# Substitutions in a nanobody against elongation factor P hydroxylase

The target is elongation factor P hydroxylase from Gammaproteobacteria: MHAIVPPASSPCSQSSAASASSVCASMALPIELEQLISVFHAVFFEPFNTQLIAHGQEPLYSPATPSQPAKIIFSHDYFASALHEVAHWCVAGAERRKLEDYGYWYAPDGRSEDQQKEFERVEVRPQALEWIFSVAAGQPFRVSADNLAQGLGPSGAFKQAICDQAQVFCREGLPSRPAMFVEALEQAFGQSHTLNPAHYVIDAL

The starting nanobody, numbered sequentially along its chain: QVQLQESGGGLVQPGGSLRLSCAASGSVFSIIFMGWYRQPPGKQREWVATIISDSVKIYADSVKGRFAISRDNAKNTVYLQMNDLKPEDTAVYYCNAFRRSGDSWGQGTQVTVSS

Predicted complex (target, then binder):
């Protein structure tokens, strides 16, 4: 997995404006994706020593070292891919964030039915957060099943579980990192009322 | 263009308090959120605090519990209340506005904590 250039909007870098310009000039990204990356860094770079990095060949989380921040690397340069990886990062506890993560459930030849059930069980909470982040950023959300080669899309039970978990977040509130990110996304992308449960209905999936 | 003007710096004894202000003018609607940084003598600029909303405020560990960031949106002004000041808090304090088109910075206000 590859480390990518420093974040475009890091306010603490010695030449932050120059560094941001250098990163953007190297690899053009859609404007909204650049804004997402900048928002992530503005909220999380200093408190969590963590960067969100585009242009990955594969999704990868690299924990911090003494010389480098932690990196959330997403692939395909899609807005949804970045939110997906951030959502997984938000579910990961402090001990998990000390470990490298190559997308634990990746199965290049497809998953068996039992593997798909376990993937779905683990993915409910991150994908509910991803849905909430998507609403906060004014972006569409689609459930990720990652098993199309076997003809196995997301089950109805999986979709219902994600919907139920999003409803729980609306009623009970978000954990700290998701809560901070939702507020920053709303402000940056001009959205409001993200935790209105009317957004999180099965028909939207 | 956003212009930021800091004020409220000065000389204070250890254990004292100061309140910094940062007034924003110009294209203030372009500001997404604001924060404070500081540059100690001979050192690189370091982050101090960010205010995302009235309920979401984030602090560097070195100032948590001693400093409080707040804002008055009607005046386009952000404040940094600094209590229990220590000699290591001596720095030029900079206001920062995070904007889609790039950050804006003030010229800074000197805070000196000395007996």
């Amino acid at each position: 997995m590859h480390a990518i250039v420093p974040p475009a909007s890091s306010p603490c870098s010695q030449s932050s404006a120059a560094s941001a310009s250098s990163v953007c000039a190297s690899m053009a990204l859609p404007i909204e994706l650049e804004q997402l990356i900048s928002v992530f860094h503005a909220v999380f770079f200093e408190p969590f020593n963590t960067q969100l990095i585009a242009h990955g060949q594969e999704p990868l989380y690299s924990p911090a070292t003494p010389s480098q921040p932690a990196k959330i690397i997403f692939s395909h340069d899609y807005f949804a891919s970045a939110l997906h990886e951030v959502a997984h990062w938000c579910v990961a506890g402090a001990e998990r964030r000390k470990l490298e993560d190559y997308g634990y459930w990746y199965a290049p030849d497809g998953r068996s039915e039992d593997q798909q059930k376990e993937f779905e069980r683990v993915e409910v909470r991150p994908q509910a957060l991803e849905w909430i982040f998507s609403v906060a950023a004014g972006q569409p959300f689609r459930v990720s099943a990652d098993n199309l080669a076997q003809g196995l899309g997301p089950s109805g039970a999986f979709k219902q579980a994600i919907c139920d978990q999003a409803q729980v977040f609306c009623r009970e509130g978000l954990p700290s990192r998701p809560a901070m990110f939702v507020e920053a996304l709303e402000q940056a992308f001009g959205q409001s009322h993200t935790l209105n449960p009317a957004h999180y209905v099965i028909d939207a999936l | 263009q956003v212009q930021l003007q800091e004020s409220g710096g000065g000389l204070v004894q250890p254990g004292g308090s100061l309140r910094l202000s940062c007034a924003a003018s110009g294209s203030v609607f372009s500001i997404i959120f604001m924060g404070w940084y500081r540059q100690p003598p001979g050192k690189q600029r370091e982050w101090v605090a960010t205010i995302i909303s009235d309920s979401v405020k984030i602090y560097a560990d070195s100032v948590k519990g001693r400093f409080a960031i707040s804002r008055d949106n009607a005046k386009n002004t952000v404040y940094l209340q600094m209590n229990d000041l220590k000699p290591e808090d001596t720095a030029v304090y900079y206001c920062n506005a995070f904007r889609r088109s790039g950050d804006s910075w003030g010229q800074g206000t000197q805070v000196t904590v000395s007996s």

All structures and effects described here are computed, and none comes from experiment.

1. I58E is probably a much worse binder. In the starting design, Ile58 of CDR2 packs against the target's Pro47 and Met180, whereas the variant has no reliable modelled pose. A likely reason is that glutamate brings a charge against nonpolar side chains, which cannot replace the water it would shed. The starting design remains the running best.

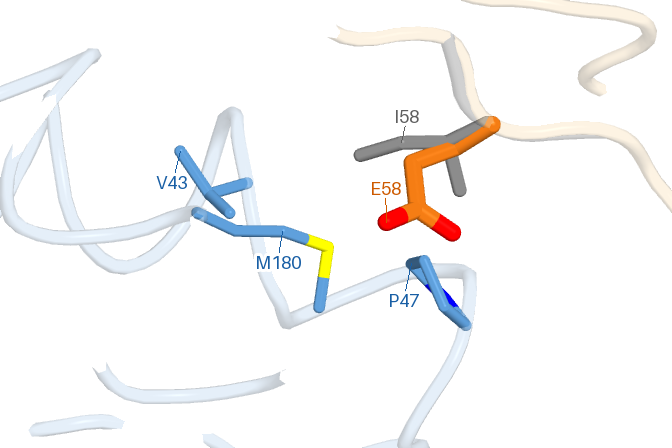
I58E on the earlier pose near the target's Val43, Pro47 and Met180, with the old side chain gray, the new one orange and target residues blue. The close-ups each come from a single predicted structure, whose polar contacts are dashed; the text goes by what most predictions agree on, which may be fewer bonds.

2. My read on I52Y, I58L and F98Y is a large predicted loss in affinity. The binder's Ile52 rests on the target's Val43, Glu183 and Ala184 and makes a backbone hydrogen bond to Gln187. Ile58 covers Pro47 and Met180, while Phe98 of CDR3 lies against Ser38, Val39 and Ala42. No dependable pose emerges. Tyrosine may be too bulky at position 52, but the three effects cannot be separated.

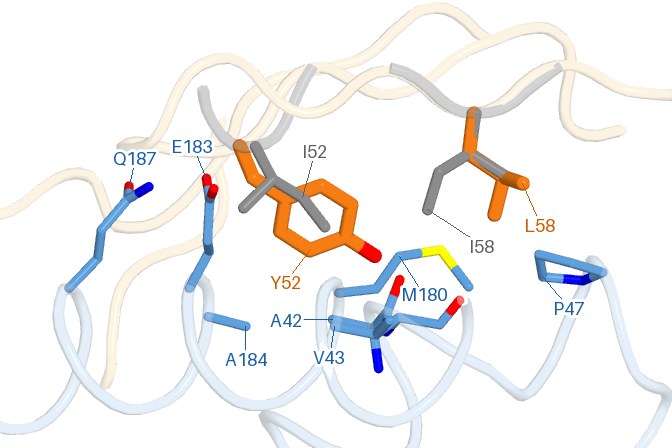
I52Y and I58L on the earlier pose, with target residues including Val43, Pro47, Met180 and Glu183.

3. I32L, F33Y and R100S together give a probable improvement. In CDR1, Phe33 packed only on the target's Ala42. Tyr33 also reaches Val39, Ala184 and Gln187 and hydrogen-bonds to the backbone of Ala184, as suits a ring tipped with a hydroxyl. Leu32 keeps the packing on Ala188 and trades packing on Gln187 for a backbone hydrogen bond to it. In CDR3, Arg100 lay against Gln35, which Ser100 only grazes.

The pose shifts: the binder's Tyr37 gains a hydrogen bond to Glu46 and Ile58 reaches Val43, while Ile52 leaves Glu183 and Phe98 leaves Val39. Tyr33 is a plausible contributor, though no substitution is isolated here. All three enter the running best.

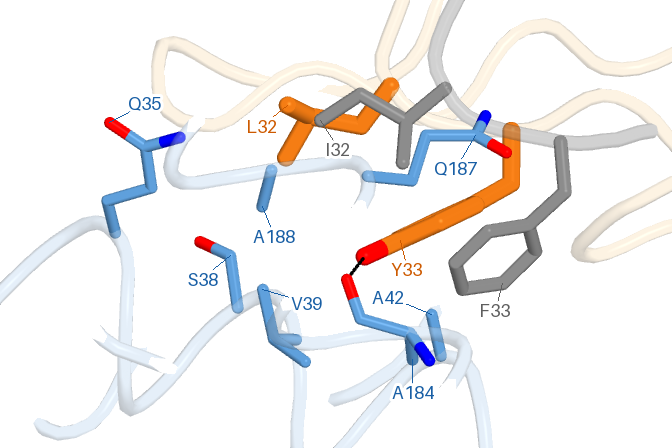
F33Y and I32L beside target residues including Val39, Ala42, Ala184, Gln187 and Ala188.

4. L32I, S100L and D103H make a far worse binder in the prediction. Leu32 sits against the target's Gln187 and Ala188, Ser100 skims Gln35 and Ser38, and Asp103 in CDR3 has no lasting contact. The variant cannot be placed with confidence, so there are no new contacts to show which substitution is responsible.

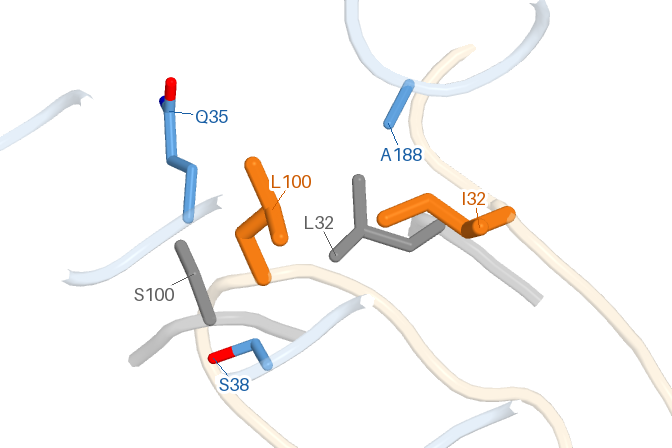
L32I and S100L near the target's Gln35, Ser38 and Ala188.

5. F29S, V56N and I58E probably yield a much weaker binder. Phe29 in CDR1 makes no steady contact, but Val56 in CDR2 packs on the target's Met180 and Glu183, and Ile58 on Val43, Pro47 and Met180. The variant's pose is unresolved. Polar groups on both sides of the target's methionine may be costly, and I58E was already harmful alone.

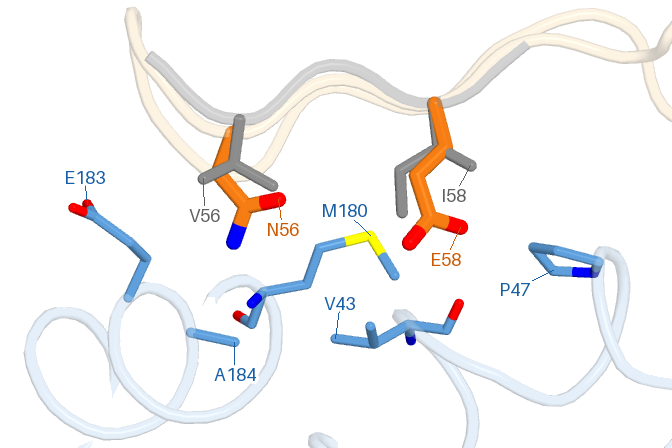
I58E and V56N on the earlier pose, with target residues including Pro47, Met180 and Glu183.

6. I read L32R, S53K and I58P as a probable steep drop in affinity. They replace the leucine beside the target's Ala188, the CDR2 serine that hydrogen-bonds to Glu183, and the isoleucine over Pro47 and Met180. No credible pose is found. Lysine might seem a natural partner for Glu183, but any benefit is hidden in this combination, where proline could also distort the binder's strand.

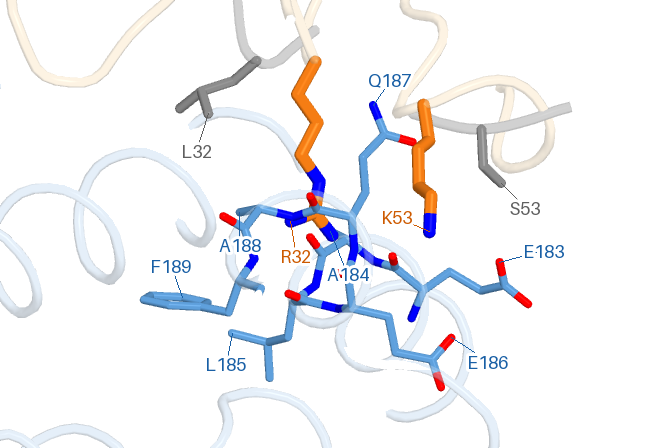
L32R and S53K on the earlier pose, along the target's Glu183 to Phe189.

7. With T50I, F98L and D103P, severe impairment is probable. Thr50 in CDR2 only brushes the target's Ala42, Phe98 packs on Ala17, Ser38 and Ala42, and Asp103 has no regular partner. The variant finds no trustworthy pose. Losing the broad aromatic face or constraining CDR3 with proline could each matter, but neither is tested alone.

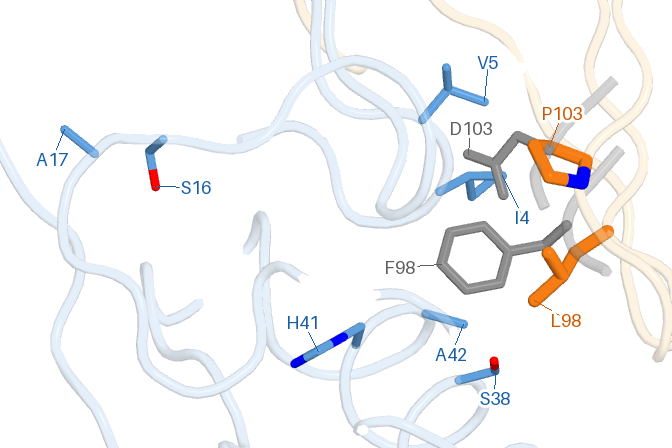
F98L and D103P with target residues including Ala17, Ser38 and Ala42.

8. S100L is predicted to give a far better binder. Ser100 hardly met the target's Gln35 and Ser38, whereas Leu100 packs on Gln35, presumably because its longer, nonpolar side chain can lie along the glutamine's methylene groups. The pose adjusts, with Leu32 packing on Gln187, Ile52 on Glu183 and Phe98 on Val39. Leu32 loses its backbone hydrogen bond to Gln187, Tyr37 its bond to Glu46, and Ile58 its contact with Val43.

A design can therefore improve while giving up hydrogen bonds. The result also suggests that the trouble in variant 4 came from the accompanying substitutions. Leu100 joins the running best.

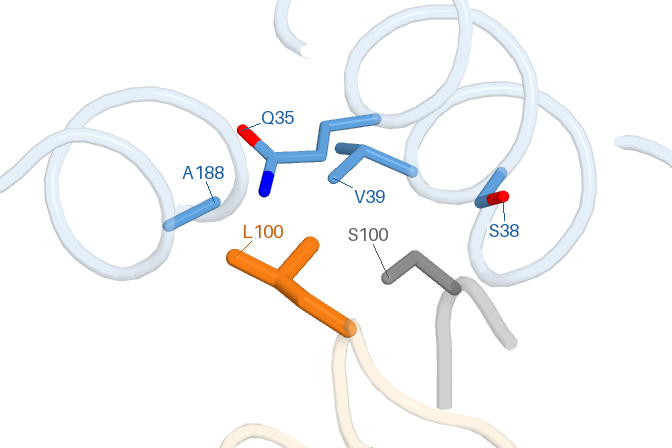
S100L beside the target's Gln35, Ser38, Val39 and Ala188.

9. L32I, V56N and I58E probably make a much poorer binder. The original residues pack on the target's Gln187 and Ala188, Met180 and Glu183, and Pro47 and Met180, respectively. As in variant 5, making positions 56 and 58 polar comes with no convincing pose, even with Leu100 now present.

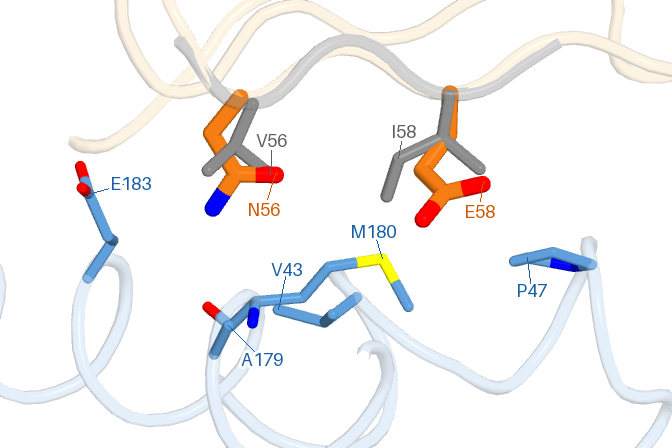
I58E and V56N on the earlier pose, with target residues including Val43, Pro47, Met180 and Glu183.

10. My reading of V56N alone is a large loss in predicted affinity. Val56 lies against the target's Met180 and Glu183, and with Asn56 the complex cannot be modelled reliably. The two side chains are similar in size, so the likelier problem is a polar amide where the methionine favors hydrocarbon.

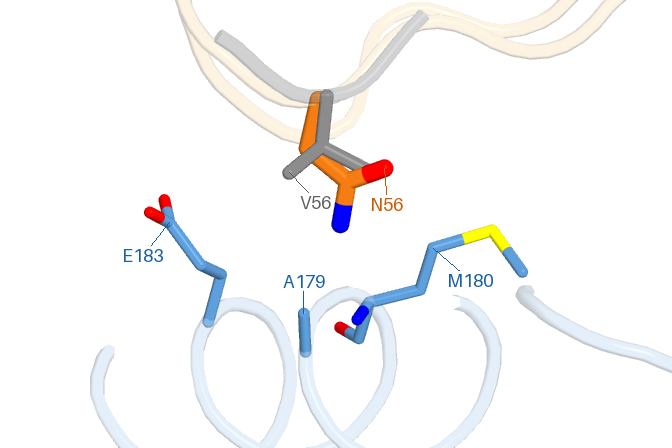
V56N on the earlier pose near the target's Ala179, Met180 and Glu183.

11. L32I by itself brings a probable major impairment. Leu32 packs on the target's Gln187 and Ala188, while the isoleucine variant has no settled pose. Isoleucine branches closer to the backbone, which may fit poorly here. Yet Ile32 packed on those same residues in the starting design, so the preference seems to depend on neighbors such as Tyr33, and the contacts do not fully explain it.

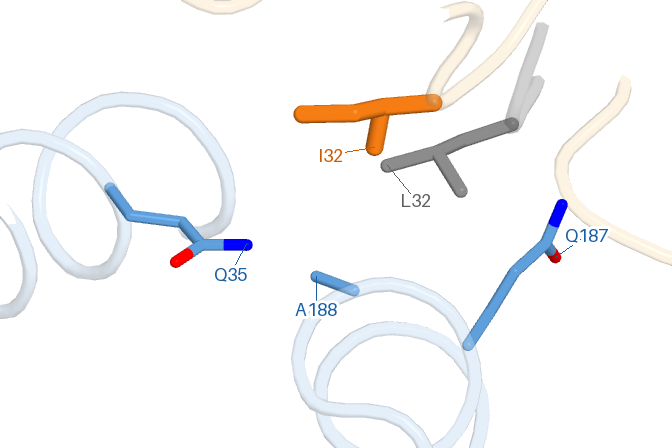
L32I beside the target's Gln35, Gln187 and Ala188.

12. Y33V gives a far worse binder by computation. Tyr33 spans the target's Ala42, Ala184 and Gln187 and bonds to the Ala184 backbone, whereas Val33 scarcely reaches Ala42. The binder's Ile52 also loses Ala184, and Ser55 loses a hydrogen bond to Glu183. New packing of Tyr37 on Glu46, Ile52 on Val43 and Leu100 on Ala188 does not compensate. Valine is apparently too short to bridge these helical surfaces, and it has no hydroxyl.

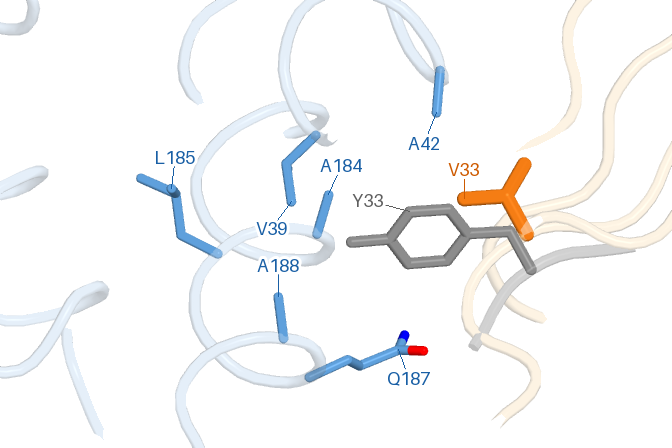
Y33V among target residues including Val39, Ala42, Ala184 and Gln187.

13. I58E, now made on the running best that carries Leu100, is probably a much worse binder. Ile58 again packs on the target's Pro47 and Met180, and glutamate again leaves no reliable pose. Gains elsewhere do not seem to offset a charge on this nonpolar patch.

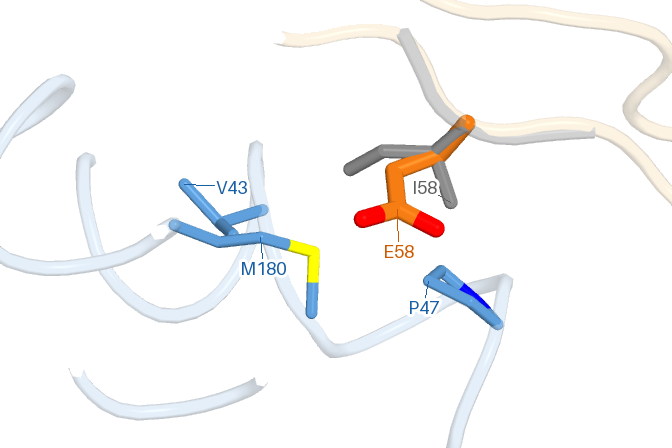
I58E on the earlier pose beside the target's Val43, Pro47 and Met180.

14. For V56N, R99Q and D103H, my read is a probable sharp fall in affinity. The binder's Arg99 and Asp103 have no steady contacts, while Val56 packs on the target's Met180 and Glu183. The pose becomes uncertain. V56N did this alone, so little can be learned about the two CDR3 substitutions.

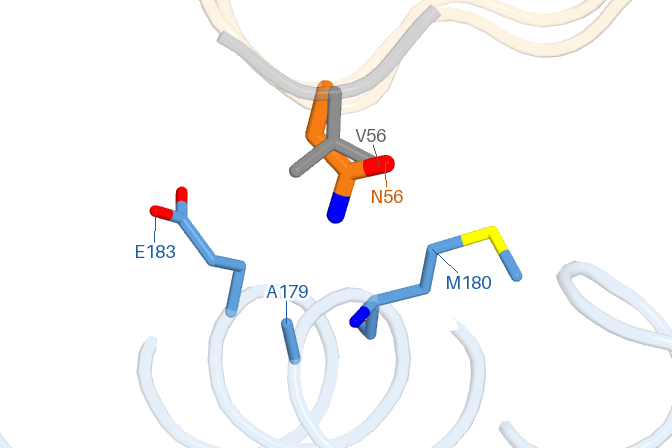
V56N on the earlier pose with the target's Ala179, Met180 and Glu183.

15. Y33D, I52W and V56G amount to a probable heavy impairment. Tyr33, Ile52 and Val56 together cover the target helix at Met180, Glu183, Ala184 and Gln187, and the variant has no well-defined pose. Aspartate puts a charge where a ring sat, tryptophan may crowd the helix, and glycine offers no side chain to pack. Their separate costs are unknown.

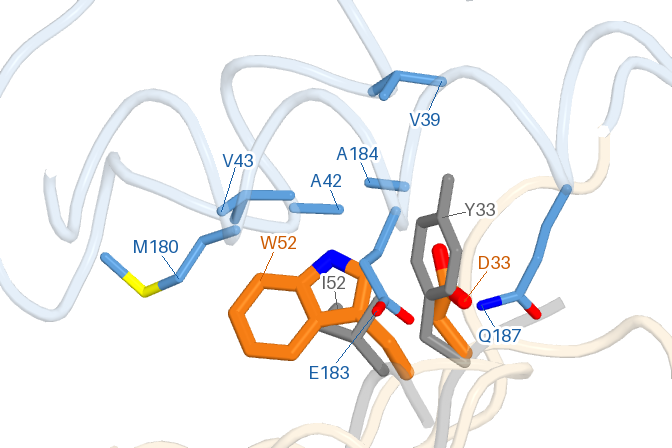
I52W and Y33D on the earlier pose, with target residues including Ala42, Glu183, Ala184 and Gln187.

16. T50I, S53N and V56T give a much worse predicted binder, in a different pose. Ile50 packs on the target's Ala42, which Thr50 only brushed. However, Asn53 lacks the serine's hydrogen bond to Glu183 and merely grazes Ile31 and Gln35, while Thr56 lies on Gln35 and Ala188 instead of Met180 and Glu183. The new contacts apparently cannot replace CDR2's former hold, though no single substitution can be blamed.

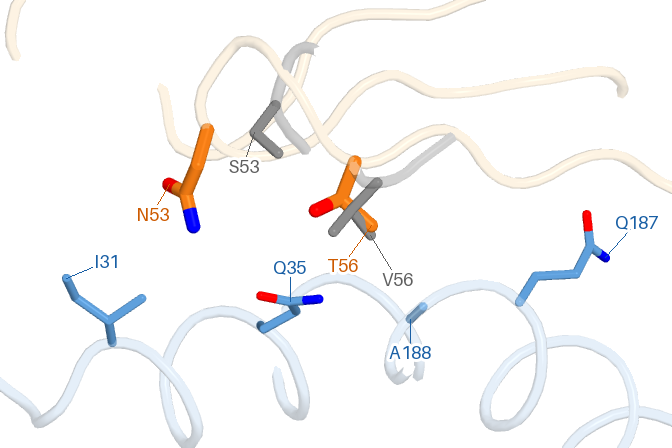
V56T and S53N, with the old binder laid onto the new pose, near the target's Ile31, Gln35, Gln187 and Ala188.

The best design overall is variant 8, which differs from the start by I32L, F33Y and R100L. Its interface is modelled with confidence, and it is predicted to bind far better than the starting nanobody.

Its sequence is: QVQLQESGGGLVQPGGSLRLSCAASGSVFSILYMGWYRQPPGKQREWVATIISDSVKIYADSVKGRFAISRDNAKNTVYLQMNDLKPEDTAVYYCNAFRLSGDSWGQGTQVTVSS

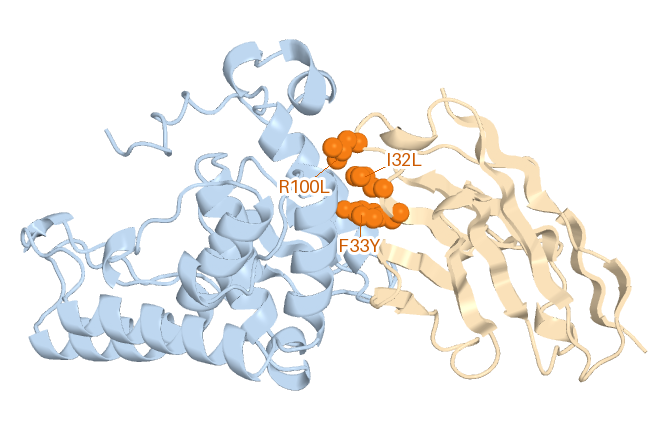
The final complex, with the target pale blue, the binder pale orange and the side chains that differ from the start as orange spheres.

The predictions favor a binder that lays mostly nonpolar side chains across the target's helical stretches from Gln35 to Val43 and from Met180 to Ala188. Tyrosine at binder position 33 bridges them and hydrogen-bonds to the Ala184 backbone. Leucine is preferred at 100, against Gln35, and in that setting also at 32, against Gln187 and Ala188. Positions 56 and 58 favor valine and isoleucine around the target's Met180 and Pro47.

The binder's Ile52, Phe98 and framework Trp47 supply further packing, and Ser53 and Ser55 hydrogen-bond to the target's Glu183, although none of these is tested alone. The predictions argue against a charge at 58, a polar amide at 56, a small side chain at 33, and isoleucine at 32 once Tyr33 and Leu100 are in place.